Engineer: The binder covers a patch of strands, loops and a little helix on a DUF4382 domain-containing protein from a Bryobacteraceae bacterium.

The target is: MRRLIGILALVVVSAGCSKREIIHPEPTEEGTISLTPVVNMAEGRSALQLVRGFHQVEQNAWRWTMGKFAITLRPPEGSRQRGAKLFVKFAALETTISRLGPITLTAVHGKQSLGFYTAKAAGQYTFQADVSSEALQEETATFDFVLDKFLPAGTLDGRELGVVVSSIGLEVR

The starting minibinder is: QQHSSISRREIRRMKRKLMRMKRRGPADFELFVEIFQIFLNAFENEADDSHSHSHSHSHYDDDDYKQFLRAFESYEKRFRKQQ

The predicted pose of the binder on its target:
């Protein structure tokens, strides 16, 4: 399955053919493309790890989300023993807050809530939550995020719009 | 965690450019302008925190700032073409 490397093609990076970066000249074997502990929306490869609820990259810097979004991350080295801190760098816009009031972002792994953060005003925030080592034993971990409020499709444009995300990742503790 | 490459003077200059773009731009640029303003404010706060004992644990580093600068410059170029 890892050799099914449409992922390898990084194709979806969309952000201009970053696929070249994946083509390795060394004798490295199949499955050489690894997912990363940190996904930066400005990087062309970011789309490979986006499971759902992200719109296309804008200005090579961020993506809007929908009301629910999900991402797959590779646990960083050492996190199997020490756990990790999950972070989301996001912005809530005045356009959004003025219409909806405070917006709460909740992170979920499996059926477990990892925590929440309420953006009460427009601004940039870094959501953080502890992730136990028990959740980080596999090669990848998938995290779901839920906003209690978001702009339905048709409010500002044709898209359902939640928050603006620049990066999501795991940092070993 | 703090990077000395983040310049408050440069951020203020970019904020002034962004304000001019906000006043002259079409409505769809207003959202991009707002997003850039939020990022500029965040970088300004990071520069200020380097001079304080704040317990803010911003994750903005030199690479984040350089990436933002490239994005902002690219956006500014496109904006000028549409004027």
């Amino acid at each position: 399955m890892r050799r099914l490397i449409g992922i390898l093609a990084l194709v979806v990076v969309s952000a201009g053919c970053s696929k070249r970066e994946i083509i390795h000249p060394e004798p490295t074997e199949e499955g050489t493309i690894s997912l990363t502990p940190v996904v930066n929306m400005a990087e062309g490869r970011s789309a490979l790890q986006l499971v759902r609820g992200f719109h296309q990259v804008e200005q090579n810097a961020w993506r809007w989300t929908m009301g629910k979004f999900a991402i797959t991350l590779r646990p960083p080295e050492g996190s199997r023993q020490r756990g990790a801190k999950l972070f989301v760098k996001f912005a809530a816009l005045e356009t959004t807050i003025s219409r909806l009031g405070p917006i709460t972002l909740t992170a979920v792994h499996g059926k477990q809530s990892l925590g929440f953060y309420t953006a009460k005003a427009a601004g940039q925030y870094t959501f953080q939550a502890d992730v136990s080592s028990e959740a980080l034993q596999e090669e990848t971990a998938t995290f779901d995020f839920v906003l209690d409020k978001f702009l339905p499709a048709g409010t500002l444009d044709g898209r359902e719009l939640g928050v603006v995300v620049s990066s999501i990742g795991l940092e070993v503790r | 965690q703090q990077h000395s490459s983040i310049s408050r003077r440069e951020i203020r200059r970019m904020k002034r450019k962004l304000m001019r773009m906000k006043r002259r731009g079409p409505a769809d640029f207003e959202l991009f302008v707002e997003i850039f303003q939020i990022f500029l404010n965040a970088f300004e706060n990071e520069a200020d925190d380097s001079h304080s004992h704040s317990h803010s644990h911003s994750h903005y580093d030199d690479d984040d700032y350089k990436q933002f600068l490239r994005a902002f410059e690219s956006y500014e170029k496109r904006f000028r073409k549409q004027q």

How do they meet?

Analyst: Every structure and outcome here is a prediction, untested by experiment. The binder's second helix lies across target Trp62, Trp64 and Leu93, while a loop and its fourth helix reach target Lys89, Asn40 and Gln59.

Engineer: What happens with Glu34→His and Arg78→Asn together?

Analyst: Computed binding goes down sharply, and no reliable pose remains. In the parent sequence, Glu34 hydrogen-bonds to the backbone of target Glu94 and Thr95, and Arg78 to target Gln59. Histidine lacks the carboxylate and asparagine has less reach, so either could be responsible.

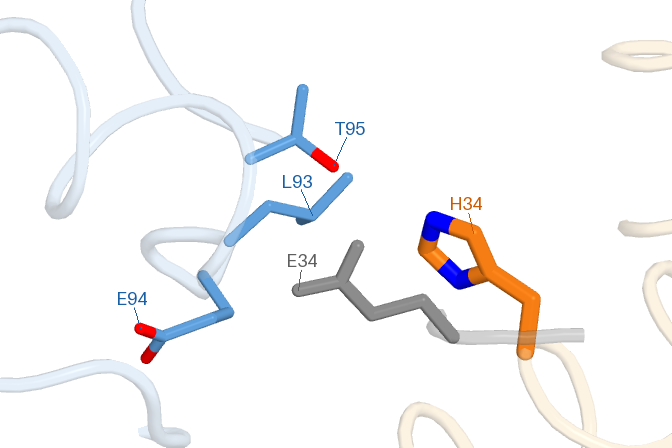
Glu34→His, overlaid on the earlier pose, by target Leu93, Glu94 and Thr95, with the old side chain gray, the new orange and the target blue. Here and below, any dashes link polar atoms that lie close in one sampled model; a bond that most other predictions lack is treated as absent in the text.

Engineer: And Ile35→Leu?

Analyst: It sends computed binding far down, with no dependable placement. Ile35 nestles against target Trp62, Trp64, Leu93 and Val164. Leucine is similarly greasy but branches farther from the backbone, which suggests that shape matters here.

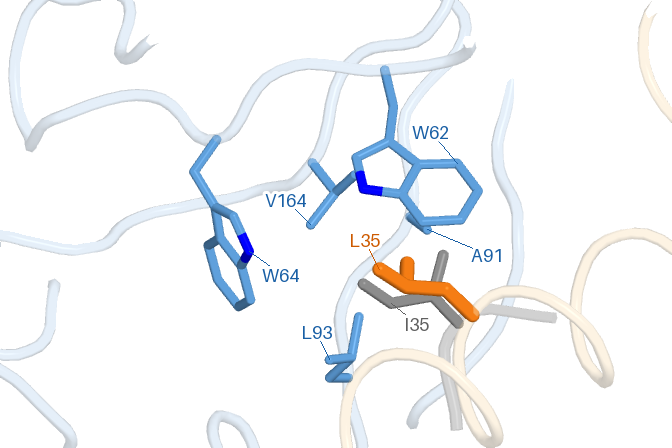
Ile35→Leu among target Trp62, Trp64, Leu93 and Val164.

Engineer: What about Phe36→Asn?

Analyst: Computed binding goes down steeply, and the pose becomes uncertain. Phe36 rests on target Gln59 and Trp62, and a small polar amide probably cannot replace its broad nonpolar face.

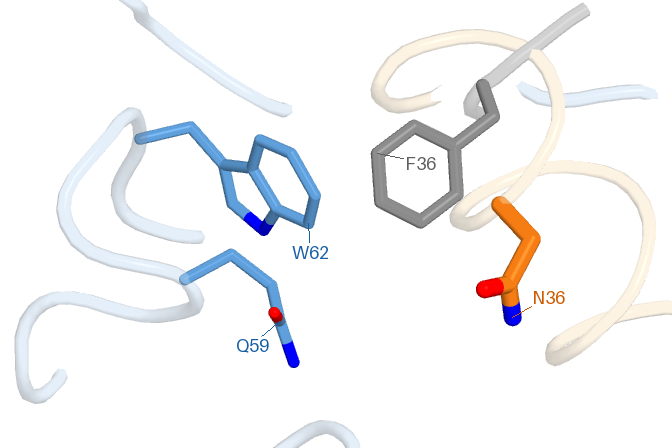
Phe36→Asn beside target Gln59 and Trp62.

Engineer: How does Ile35→Lys fare?

Analyst: Down goes computed binding, by a wide margin and without a settled pose. Lysine would put a charge among the nonpolar target residues around Ile35, though the leucine variant suggests that losing isoleucine's shape is costly enough.

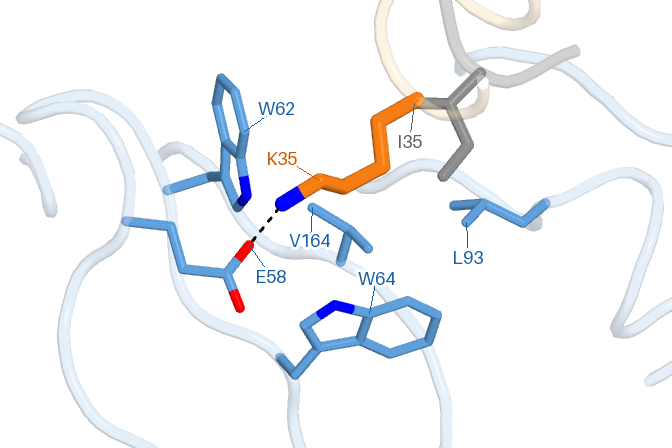
Ile35→Lys near target Trp62, Trp64, Leu93 and Val164.

Engineer: What does His59→Leu do in the binder's loop?

Analyst: Computed binding holds about level. The hydrogen bond to target Lys89 survives, since it comes from the binder's backbone. Leucine adds a contact with target Thr126, while binder Tyr75 loses its contact with target Gln59. The parent sequence keeps histidine.

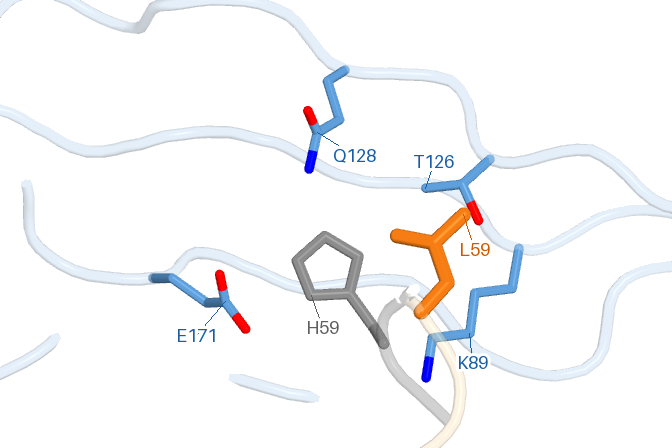
His59→Leu near target Lys89 and Thr126.

Engineer: And Glu34→Arg with Arg78→Lys?

Analyst: Computed binding goes down. Arg34 only grazes target Thr95, without glutamate's hydrogen bonds, and Lys78 finds no lasting partner. Binder Leu31 also shifts from target Thr95 and Leu156 to Trp64. Both mutations remove contacts, so their shares are unclear.

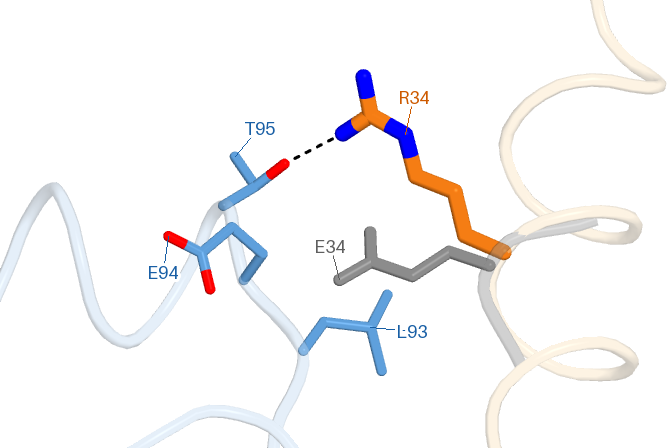
Glu34→Arg by target Leu93, Glu94 and Thr95.

Engineer: What about Glu34→Leu on its own?

Analyst: Computed binding goes down a long way, leaving no trustworthy pose. Leucine might cover target Leu93 as glutamate does, but its side chain cannot hydrogen-bond. That points to the polar bonds as Glu34's main contribution.

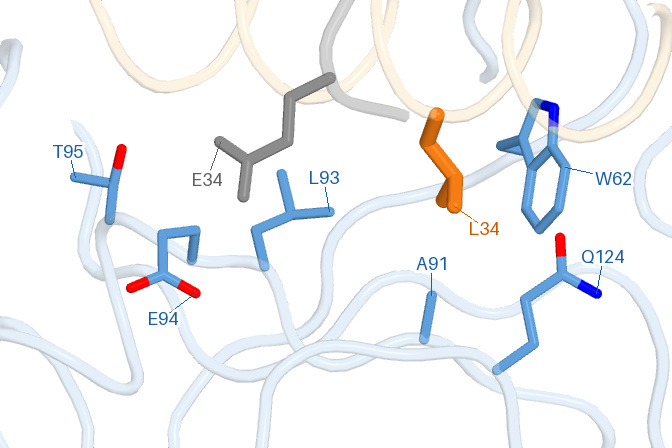
Glu34→Leu near target Leu93, Glu94 and Thr95.

Engineer: What comes of Glu34→Tyr with Arg78→Thr?

Analyst: The pair takes computed binding far down, and the binder cannot be placed with confidence. A bulky phenol is an unlikely substitute for the carboxylate at target Glu94 and Thr95, and threonine is probably too short to reach target Gln59. This variant cannot separate the two effects.

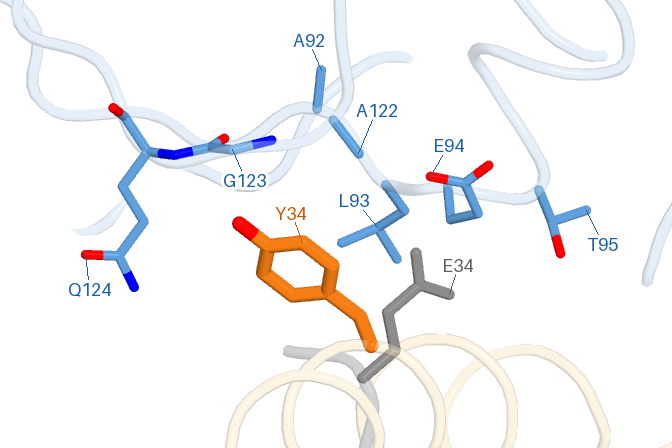
Glu34→Tyr near target Leu93, Glu94 and Thr95.

Engineer: And Glu34→Ser?

Analyst: Computed binding goes down, though less than with leucine. Serine makes no persistent target contact, and binder Leu31 trades target Thr95 and Leu156 for Trp64 and Leu93. The similar shift in the arginine variant suggests that Glu34 helps position this part of the helix.

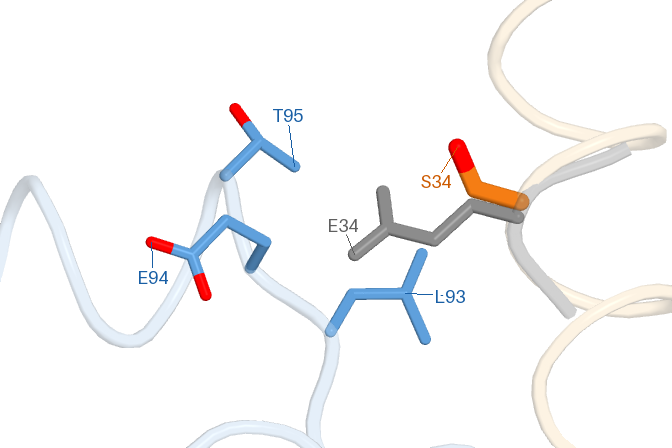
Glu34→Ser by target Leu93, Glu94 and Thr95.

Engineer: How about Leu31→Arg with Phe39→Lys?

Analyst: Computed binding goes down heavily, with no clear pose. In the parent sequence, Leu31 leans on target Thr95 and Leu156, and Phe39 on target Trp62 and Ser166. Both mutations put charge where nonpolar side chains sit, a plausible cost that cannot be assigned to either alone.

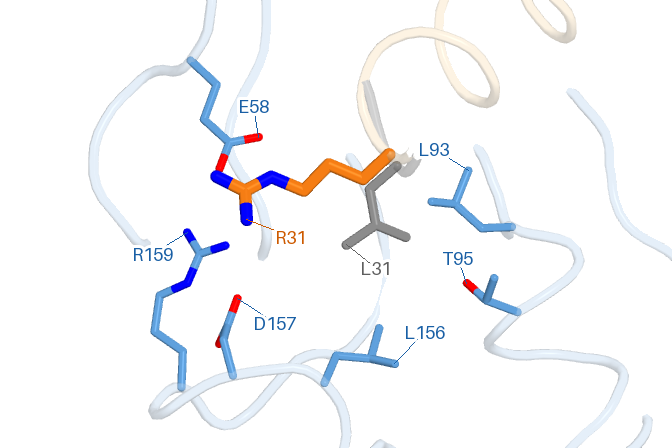
Leu31→Arg near target Thr95, Leu156 and Asp157.

Engineer: What does Phe36→His give?

Analyst: Computed binding goes far down, and the placement is unreliable. Histidine keeps a ring, but a smaller, more polar one. Together with the asparagine variant, this suggests that the surface at target Gln59 and Trp62 prefers a large hydrophobic partner.

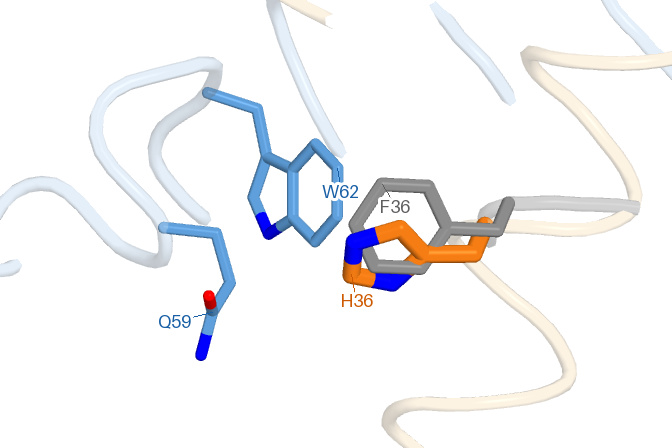
Phe36→His beside target Gln59 and Trp62.

Engineer: And Ala42→Pro?

Analyst: By a large margin, computed binding goes down, and no firm pose emerges. Binder Ala42 touches target Gln124 from the second helix. Proline lacks the backbone hydrogen that a helix uses, so it may distort the main binding element.

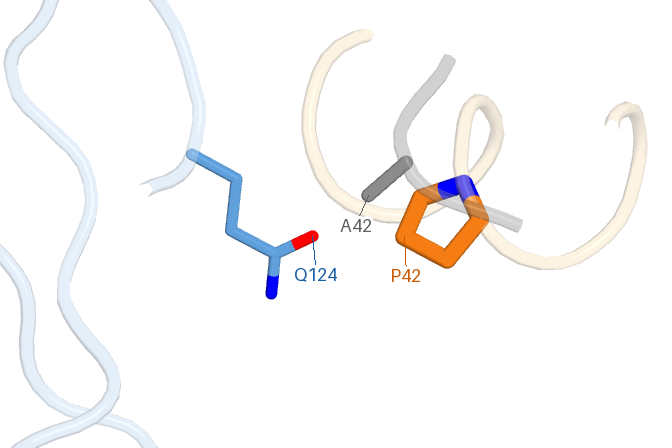
Ala42→Pro next to target Gln124.

Engineer: What about Phe39→Asn with His59→Trp?

Analyst: Computed binding goes down severely, without a credible pose. Asparagine removes the ring lying on target Trp62 and Ser166, while tryptophan adds bulk near target Lys89. Binder position 59 tolerates leucine, which casts suspicion on Phe39→Asn, but the much larger tryptophan could also contribute.

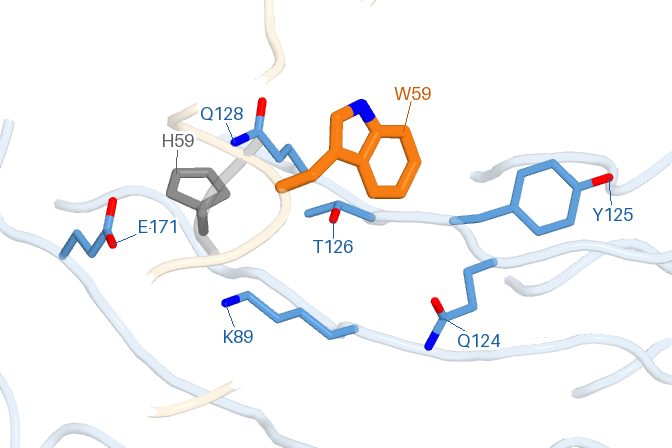
His59→Trp near target Lys89, Gln124 and Thr126.

Engineer: What happens with Ser74→Gly?

Analyst: Computed binding goes up, and this variant becomes the parent sequence. Neither serine nor glycine at this spot in the fourth helix has a steady hold on the target, so the contacts do not explain the gain.

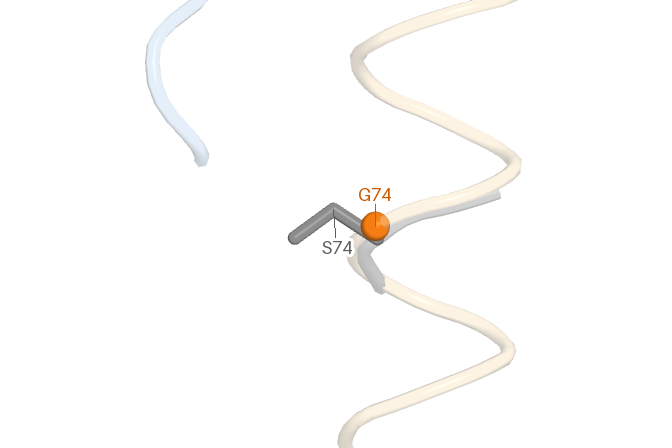
Ser74→Gly, with no target residue close enough to draw.

Engineer: And Asp64→Glu with Tyr75→Phe, on that background?

Analyst: Computed binding goes up, and both mutations join the parent sequence. Binder Glu64 keeps the salt bridge to target Lys89, and Phe75 still rests on target Gln59. Elsewhere, binder Phe39 gains target Gln124 while Phe32 loses target Trp62. The longer acid or the missing hydroxyl may let the helices settle better, but neither mutation is isolated.

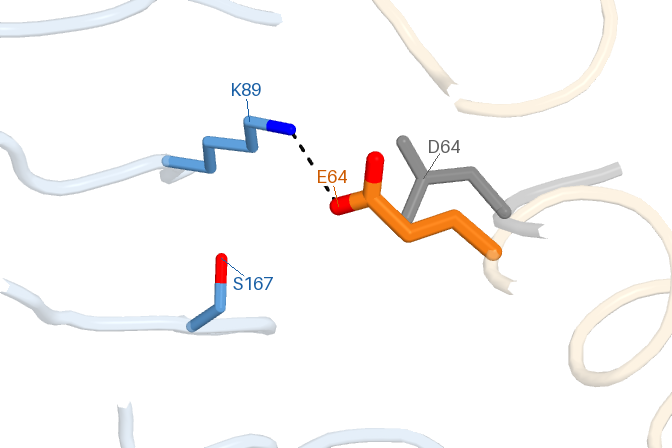
Asp64→Glu near target Lys89 and Ser167.

Engineer: Which design comes out best overall?

Analyst: The one carrying Ser74→Gly, Asp64→Glu and Tyr75→Phe. Its computed binding is far above the start's, and its interface is predicted with confidence.

Its sequence is: QQHSSISRREIRRMKRKLMRMKRRGPADFELFVEIFQIFLNAFENEADDSHSHSHSHSHYDDDEYKQFLRAFEGFEKRFRKQQ

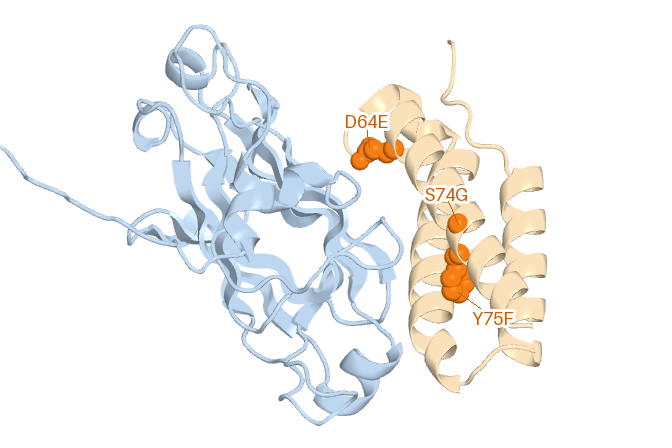
The final complex, with the target pale blue, the binder pale orange and side chains that differ from the start as orange spheres.

Engineer: So what does this target want from a binder?

Analyst: The predictions favor an intact second helix with a closely fitted nonpolar face. That means isoleucine at binder position 35 against target Trp62, Trp64, Leu93 and Val164, and phenylalanine at 36 against target Gln59 and Trp62. Binder Leu31 and Phe39 also seem worth keeping, though they change only in paired mutations. Binder Phe32 and Ile38 complete the face but are untested.

Among polar contacts, the predictions favor glutamate at binder position 34, bonded to the backbone of target Glu94 and Thr95. The best design also offers Glu64 to target Lys89, and Phe75 and Arg78 to target Gln59, with weaker evidence for each individually. The changes to avoid are replacing Glu34, reshaping Ile35, putting polar or charged side chains on the nonpolar face, and placing proline at binder position 42.